The surface that this binder covered was a small patch of beta strands and neighboring loops on ribonuclease HI from Cyanobacteriota. Valines gave the patch a hydrophobic character, and around them lay a histidine, a glutamine and several acidic side chains.

The target sequence was: MADSITSSTDLGHQALSETLSGDSRVNELRNLVESLHIADEIAAKSYLVSSSELAALIDINPSAVTSRGDHWVWRNWVVSRVRREGNQILWQLERVD

The starting design, a minibinder of 71 residues, was: SIEAEGRSKLQIMERMYRKRRRKYGGGSAAVQADFAEMERHMAALREHPERYKPLFRAFMRTLHRLKRNAQ

This is the structural model for those sequences.
Amino acid sequence: MADSITSSTDLGHQALSETLSGDSRVNELRNLVESLHIADEIAAKSYLVSSSELAALIDINPSAVTSRGDHWVWRNWVVSRVRREGNQILWQLERVD
Amino acid sequence: SIEAEGRSKLQIMERMYRKRRRKYGGGSAAVQADFAEMERHMAALREHPERYKPLFRAFMRTLHRLKRNAQ
């Protein structure tokens, strides 16, 4: 009884895990595509974004944004520190290509 | 490694340079001077890959000036 239940649960768990892994990968790709579109719009319209907004966009900690220096590359954009406004550092994105 | 970082930054600088050259290539004397300075940054990085951080910073400052001069 326990072996059968454990075996059936293991097979169901494995199949569910594979399905959820596939769905999770699709959702991560959608999130990435959305981030790329947002980055493109930010760059095209010369919007400035805070360290926290940029960190959220590229899915890293805000401290990692500032520790990378005044100019660094993320995917197809150069990220550049522009100025401080109050408590915030403002950044711009410019396409590499 | 330092050498790998230098090569990576050089490739990025070259791509950004080519894009701006296509977009603003017929610009004023000020724009042409900015292109020449960017060329010097890339040449310096080829010679001294270990200096990629200050050279990349200088290149980006010149690029931003170019964009202002090209407006």
């Amino acid at each position: 009884m326990a072996d059968s239940i454990t075996s059936s649960t293991d097979l169901g768990h494995q199949a569910l895990s594979e399905t959820l892994s596939g769905d999770s990968r699709v959702n991560e790709l959608r999130n990435l595509v959305e981030s790329l579109h947002i980055a493109d719009e930010i760059a095209a319209k010369s919007y400035l974004v805070s360290s926290s907004e940029l960190a959220a966009l590229i899915d890293i900690n805000p401290s990692a944004v500032t520790s990378r220096g005044d100019h660094w590359v993320w995917r197809n954009w150069v990220v550049s520190r522009v100025r401080r406004e109050g408590n915030q550092i403002l950044w711009q994105l410019e396409r590499v290509d | 490694s330092i050498e790998a970082e230098g090569r990576s930054k050089l490739q990025i600088m070259e791509r950004m340079y080519r894009k701006r050259r296509r977009k603003y290539g017929g610009g004023s004397a000020a724009v042409q001077a900015d292109f020449a300075e960017m060329e010097r940054h890339m040449a310096a990085l080829r010679e001294h890959p270990e200096r990629y951080k200050p050279l990349f910073r200088a290149f980006m400052r010149t690029l931003h000036r170019l964009k202002r001069n090209a407006q």

The binder faced the target with its first and third helices. Each variant was made from the best design up to that point, which I'll call the parent. All the structures were computational predictions, and the outcomes came from scoring their interfaces, with nothing measured at the bench.

Let's begin with M16E, in the first helix, where the binder's Met16 rested against the target's Val78 and Val96. Predicted affinity decreased. The variant could not be placed on the target with confidence, probably because a carboxylate was costly to bury against valines.

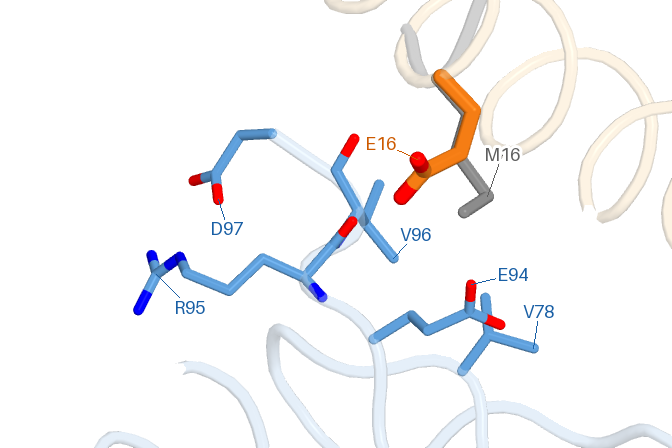
M16E laid onto the parent's pose, with the old side chain in gray, the new one in orange, and target residues including Val78 and Val96 in blue. In every panel, a dashed line is a polar contact in that particular model; only those that persist from model to model count as bonds in the text.

Over in the third helix, M60L replaced a methionine that touched the target's His71 and Val78. This variant was inferior by the score, and its pose was uncertain. Leucine kept the hydrophobic character, so the difficulty may have been its particular shape.

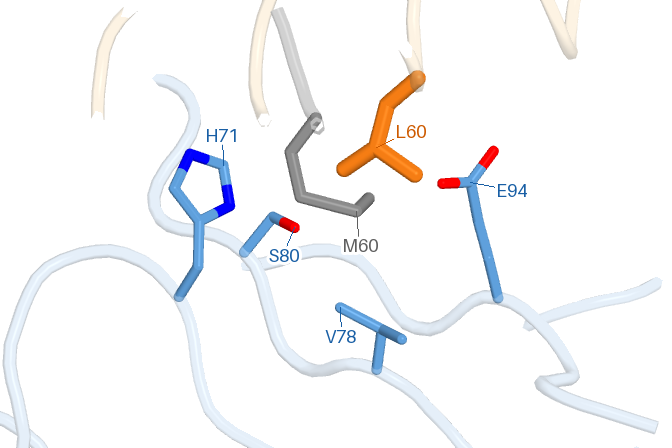
M60L beside the target's His71, Val78, Ser80 and Glu94.

Farther along that helix, K67S changed a lysine that formed a salt bridge with the target's Glu94. Predicted affinity fell, and no reliable complex emerged. Serine, short and neutral, presumably could not stand in for the charge pair.

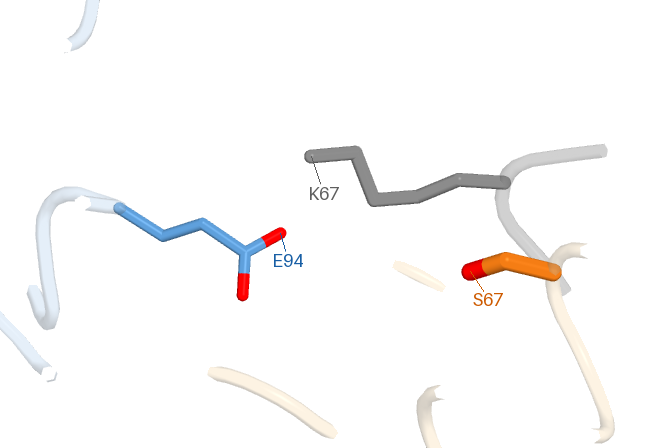
K67S with the target's Glu94.

M16V put a valine in place of the methionine lying against the target's Val78 and Val96. By the score, it was inferior to the parent. No convincing pose was found, which suggested that being hydrophobic was not enough here and that reach also mattered.

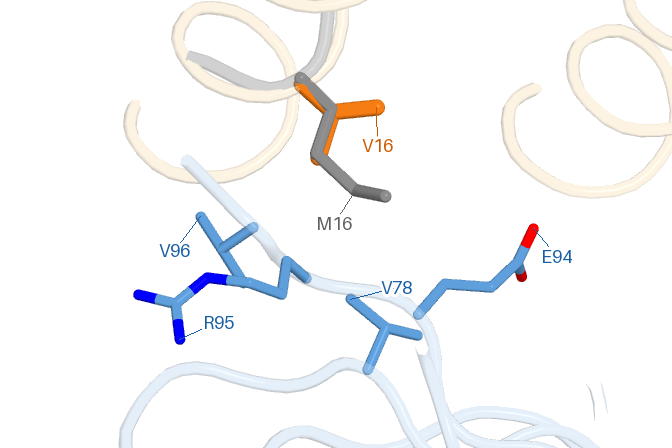
M16V overlaid on the parent's pose, near the target's Val78 and Val96.

Next door, R15K exchanged one positive residue for another. The binder's Arg15 had leaned on the target's Val96 and made a salt bridge with its Asp97. Predicted affinity increased, and this variant became the parent. Lys15 kept the Val96 contact but lacked the salt bridge, so the contacts alone did not explain the gain.

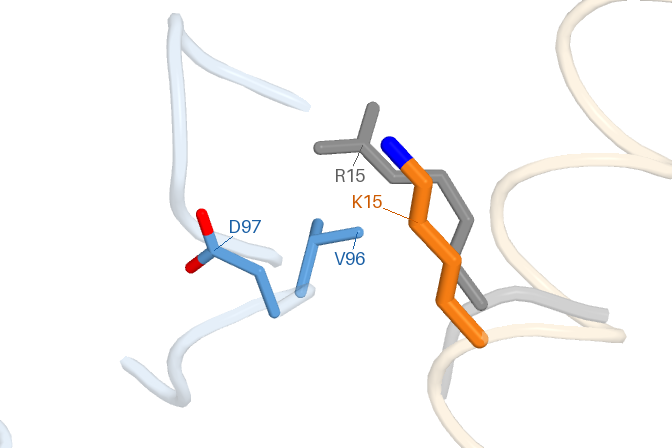
R15K beside the target's Val96 and Asp97.

I12F brought an aromatic ring to the first helix, where isoleucine had nestled against the target's Val73 and Val96. The variant was far inferior by the score and had no dependable pose. The larger, rigid ring probably did not fit the space beside those valines.

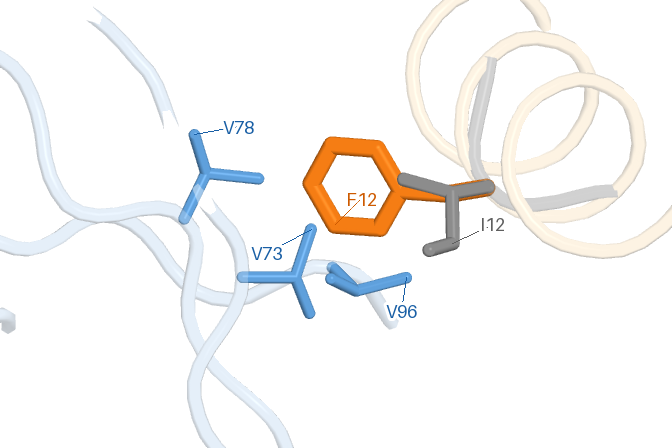
I12F placed on the parent's pose, with the target's Val73, Val78 and Val96.

R61D reversed a charge in the third helix, at an arginine that only grazed the target's His71. Predicted affinity increased greatly, and the mutation was carried forward. Asp61 formed a hydrogen bond with His71. The short carboxylate seemed well suited to accept a bond from the histidine ring, turning a marginal contact into a specific one.

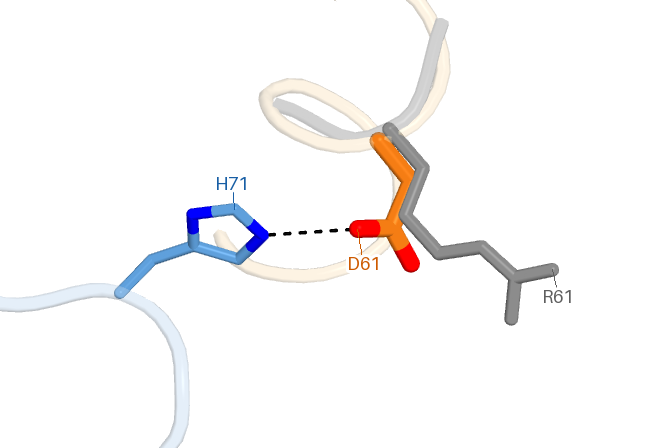
R61D with the target's His71.

With R15K and R61D in the parent, K15A trimmed back the lysine that lay against the target's Val96. The result was a large decrease in predicted affinity. Ala15 scarcely reached the valine, which suggested that the hydrocarbon stem of lysine had been providing useful packing.

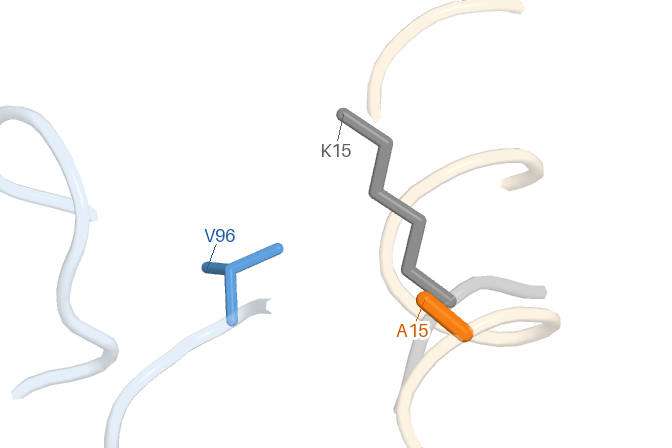
K15A next to the target's Val96.

Nearer the start of the first helix, K9W replaced a lysine in contact with the target's Val73. This one scored as far inferior to the parent, and its placement was unresolved. Tryptophan may have been too bulky for that edge of the interface.

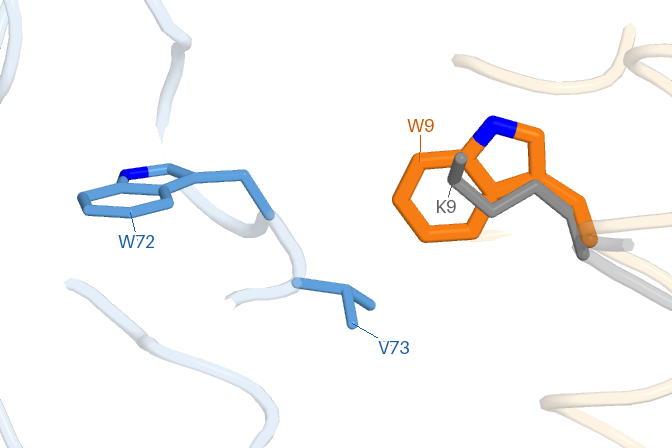
K9W near the target's Trp72 and Val73.

H64R altered the third-helix histidine that hydrogen-bonded to the target's Gln92 and Glu94. Predicted affinity dropped sharply, and there was no trustworthy pose to inspect. Despite a charge that complemented Glu94, the longer arginine perhaps could not reproduce the bonding geometry of the compact ring.

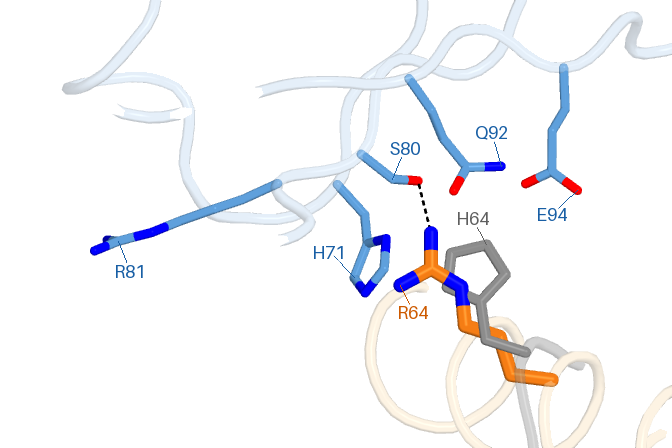
H64R among target residues including His71, Gln92 and Glu94.

Two mutations then came together, R20Y in the first helix and M60I in the third. The binder's Arg20 had a salt bridge to the target's Glu94, and its Met60 touched the target's His71 and Val78. The pair was superior by the score, and both passed into the parent. Tyr20 hydrogen-bonded to Glu94, while Ile60 kept the methionine's partners. Relative to the previous parent, the binder's Met16 and Lys19 gained packing against the target's Glu94 and Asp97, respectively, and its Lys9 eased away from the target's Val73. The helices may have settled more snugly, but neither mutation could be credited alone.

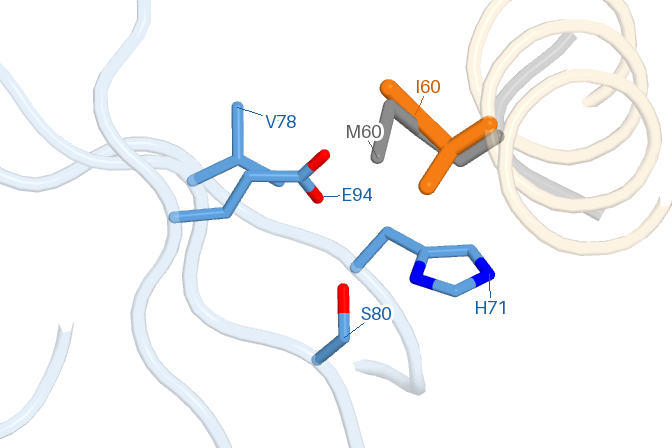
M60I with the target's His71, Val78, Ser80 and Glu94.

I60F enlarged that new isoleucine, which sat against the target's His71 and Val78. Predicted affinity decreased steeply. Phe60 touched the same residues, but the binder's Met16 lost the target's Val78, and its Lys19 lost both packing and a backbone hydrogen bond with the target's Asp97. A plausible reading was that the ring acted as a wedge, loosening the first helix.

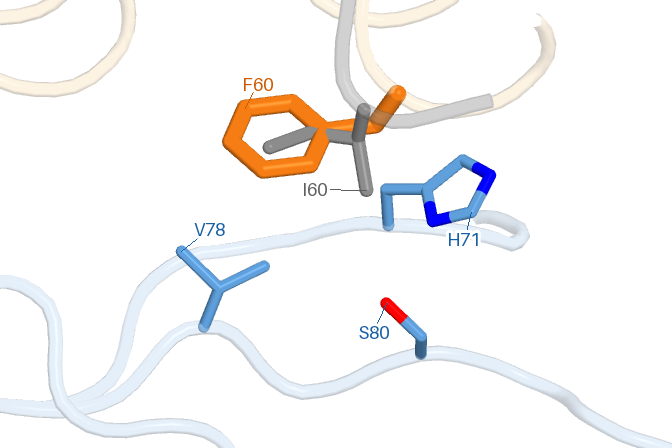
I60F beside the target's His71, Val78 and Ser80.

Another variant combined K15H and K19R in the first helix. The binder's Lys15 lay on the target's Val96, while its Lys19 hydrogen-bonded to the target's backbone at Arg95 and Asp97 and rested against the latter. The combination was much inferior by the score, with no well-defined binding mode. Either mutation, or both, could have disturbed the hold on this end of the target.

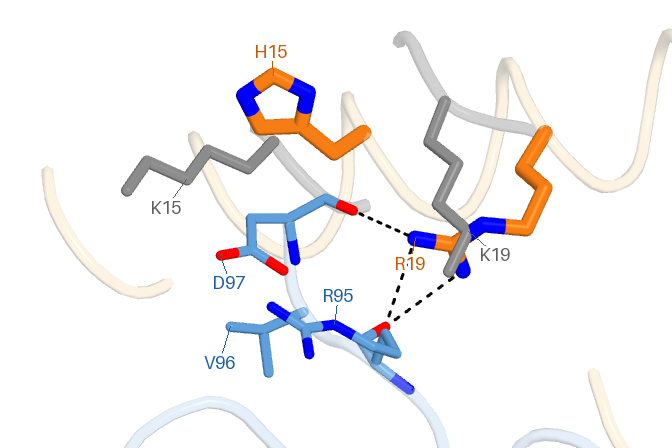
K15H and K19R with the target's Arg95, Val96 and Asp97.

Y20E substituted glutamate for the tyrosine that hydrogen-bonded to the target's Glu94. A large fall in predicted affinity followed. Glu20 found no lasting partner, and the binder's Arg57 stopped packing against the target's His71. The likely cost was trading a hydrogen bond for repulsion between negative charges.

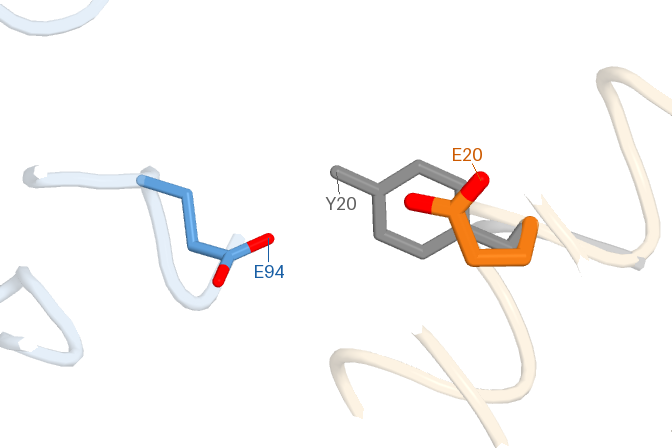
Y20E and the target's Glu94.

M16I changed a methionine that by now touched the target's Val78, Glu94 and Val96. The variant proved far inferior by the score. Of those partners, Ile16 retained only Val96, and the binder shifted on the surface. Its Tyr20 lost the bond to Glu94, and its Phe56 came off Val78. Taken with the glutamate and valine variants, this pointed to a need for a long, flexible, nonpolar side chain.

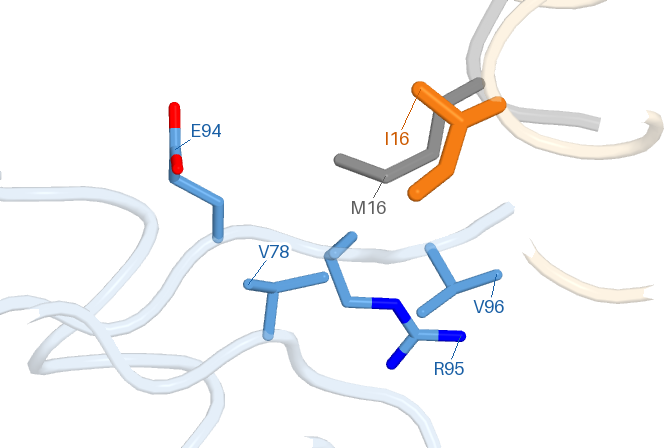
M16I among the target's Val78, Glu94, Arg95 and Val96.

D61M swapped the aspartate bonded to the target's His71 for a methionine. Predicted affinity decreased by a wide margin. Met61 merely brushed the histidine, much as the original arginine had, supporting the idea that the hydrogen bond gave this position its value.

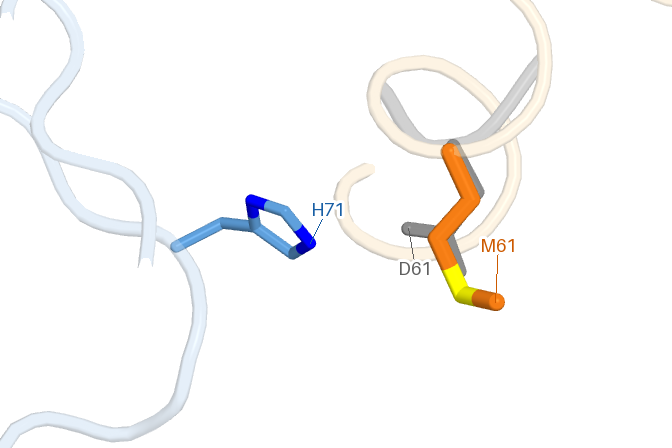
D61M next to the target's His71.

K9V and F56V together put a valine into each contacting helix. The binder's Lys9 was just within reach of the target's Val73, whereas its Phe56 spread across the target's His71, Val73 and Val78. By the score, this variant was greatly inferior, and it could not be positioned reliably. Losing the broad ring seemed the likelier cause, although the two effects were not separated.

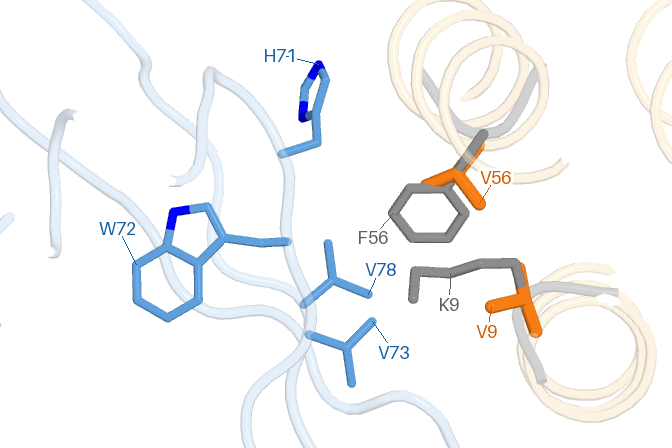
K9V and F56V near the target's His71, Trp72, Val73 and Val78.

F56L changed only the phenylalanine covering the target's His71, Val73 and Val78. Predicted affinity went down substantially. Leu56 made only glancing contact with His71 and Val73 and none with Val78. The binder's Lys9 and Lys15 picked up packing against the target's Val73 and Asp97, respectively, but that apparently could not make up for the missing aromatic face.

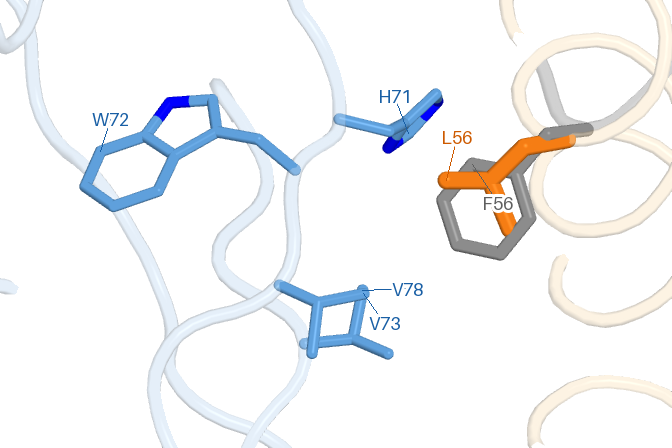
F56L with the target's His71, Trp72, Val73 and Val78.

K19Y replaced the lysine that lay against the target's Asp97 and hydrogen-bonded to the backbone there and at Arg95. The variant was far inferior to the parent by the score, and its pose remained in doubt. A rigid phenol probably could not reach those backbone oxygens as the flexible lysine had.

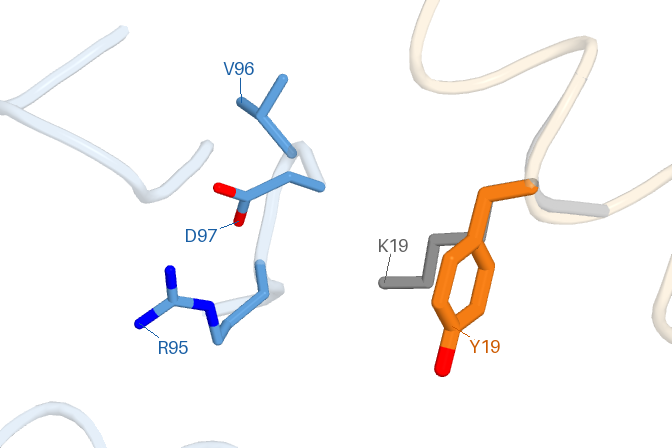
K19Y superimposed on the parent's pose, with the target's Arg95, Val96 and Asp97.

That left the best design as the one carrying R15K, R20Y, M60I and R61D. It was far superior to the start by the score, and its interface was predicted with confidence.

Its sequence was: SIEAEGRSKLQIMEKMYRKYRRKYGGGSAAVQADFAEMERHMAALREHPERYKPLFRAFIDTLHRLKRNAQ

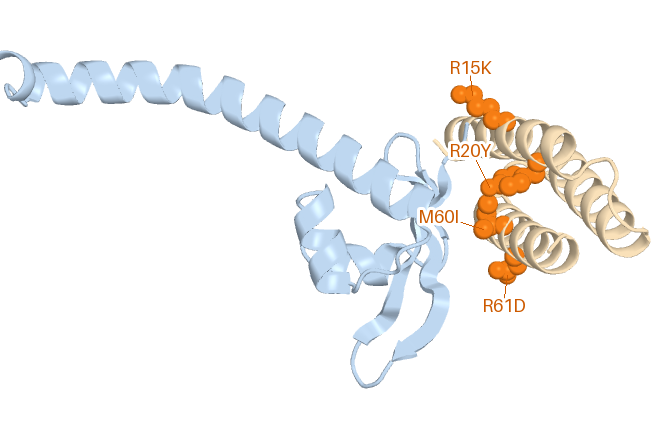
The whole final complex, with the target in pale blue, the binder in pale orange, and the side chains that differ from the start as orange spheres.

So what did this target want from a binder? The predictions favored closely fitted hydrophobic packing over the target's Val73, Val78, Val96 and His71. On the binder, that meant isoleucine at 12, a long, flexible methionine at 16 and an aromatic ring at 56. Position 60 accommodated methionine or isoleucine, the latter seen only alongside Tyr20.

Around that core, the predictions favored polar groups with suitable reach. The binder's Asp61 hydrogen-bonded to the target's His71, and its Arg57, never varied, paired with the target's Asp70. The binder's Tyr20, His64 and Lys67 converged on the target's Glu94, with His64 also reaching the target's Gln92. Lysine suited binder positions 15 and 19, the first for packing against the target's Val96 and the second for bonding to the nearby backbone.

The changes to avoid, according to these predictions, were bulky rings at binder positions 9, 12, 19 and 60, acids at 16 and 20, and cutting back the contacts made at 15, 16, 56, 61 and 67. Even leucine at 60, isoleucine at 16 and arginine at 64 lowered predicted affinity, so on this surface a side chain's shape appeared to matter as much as its chemical class.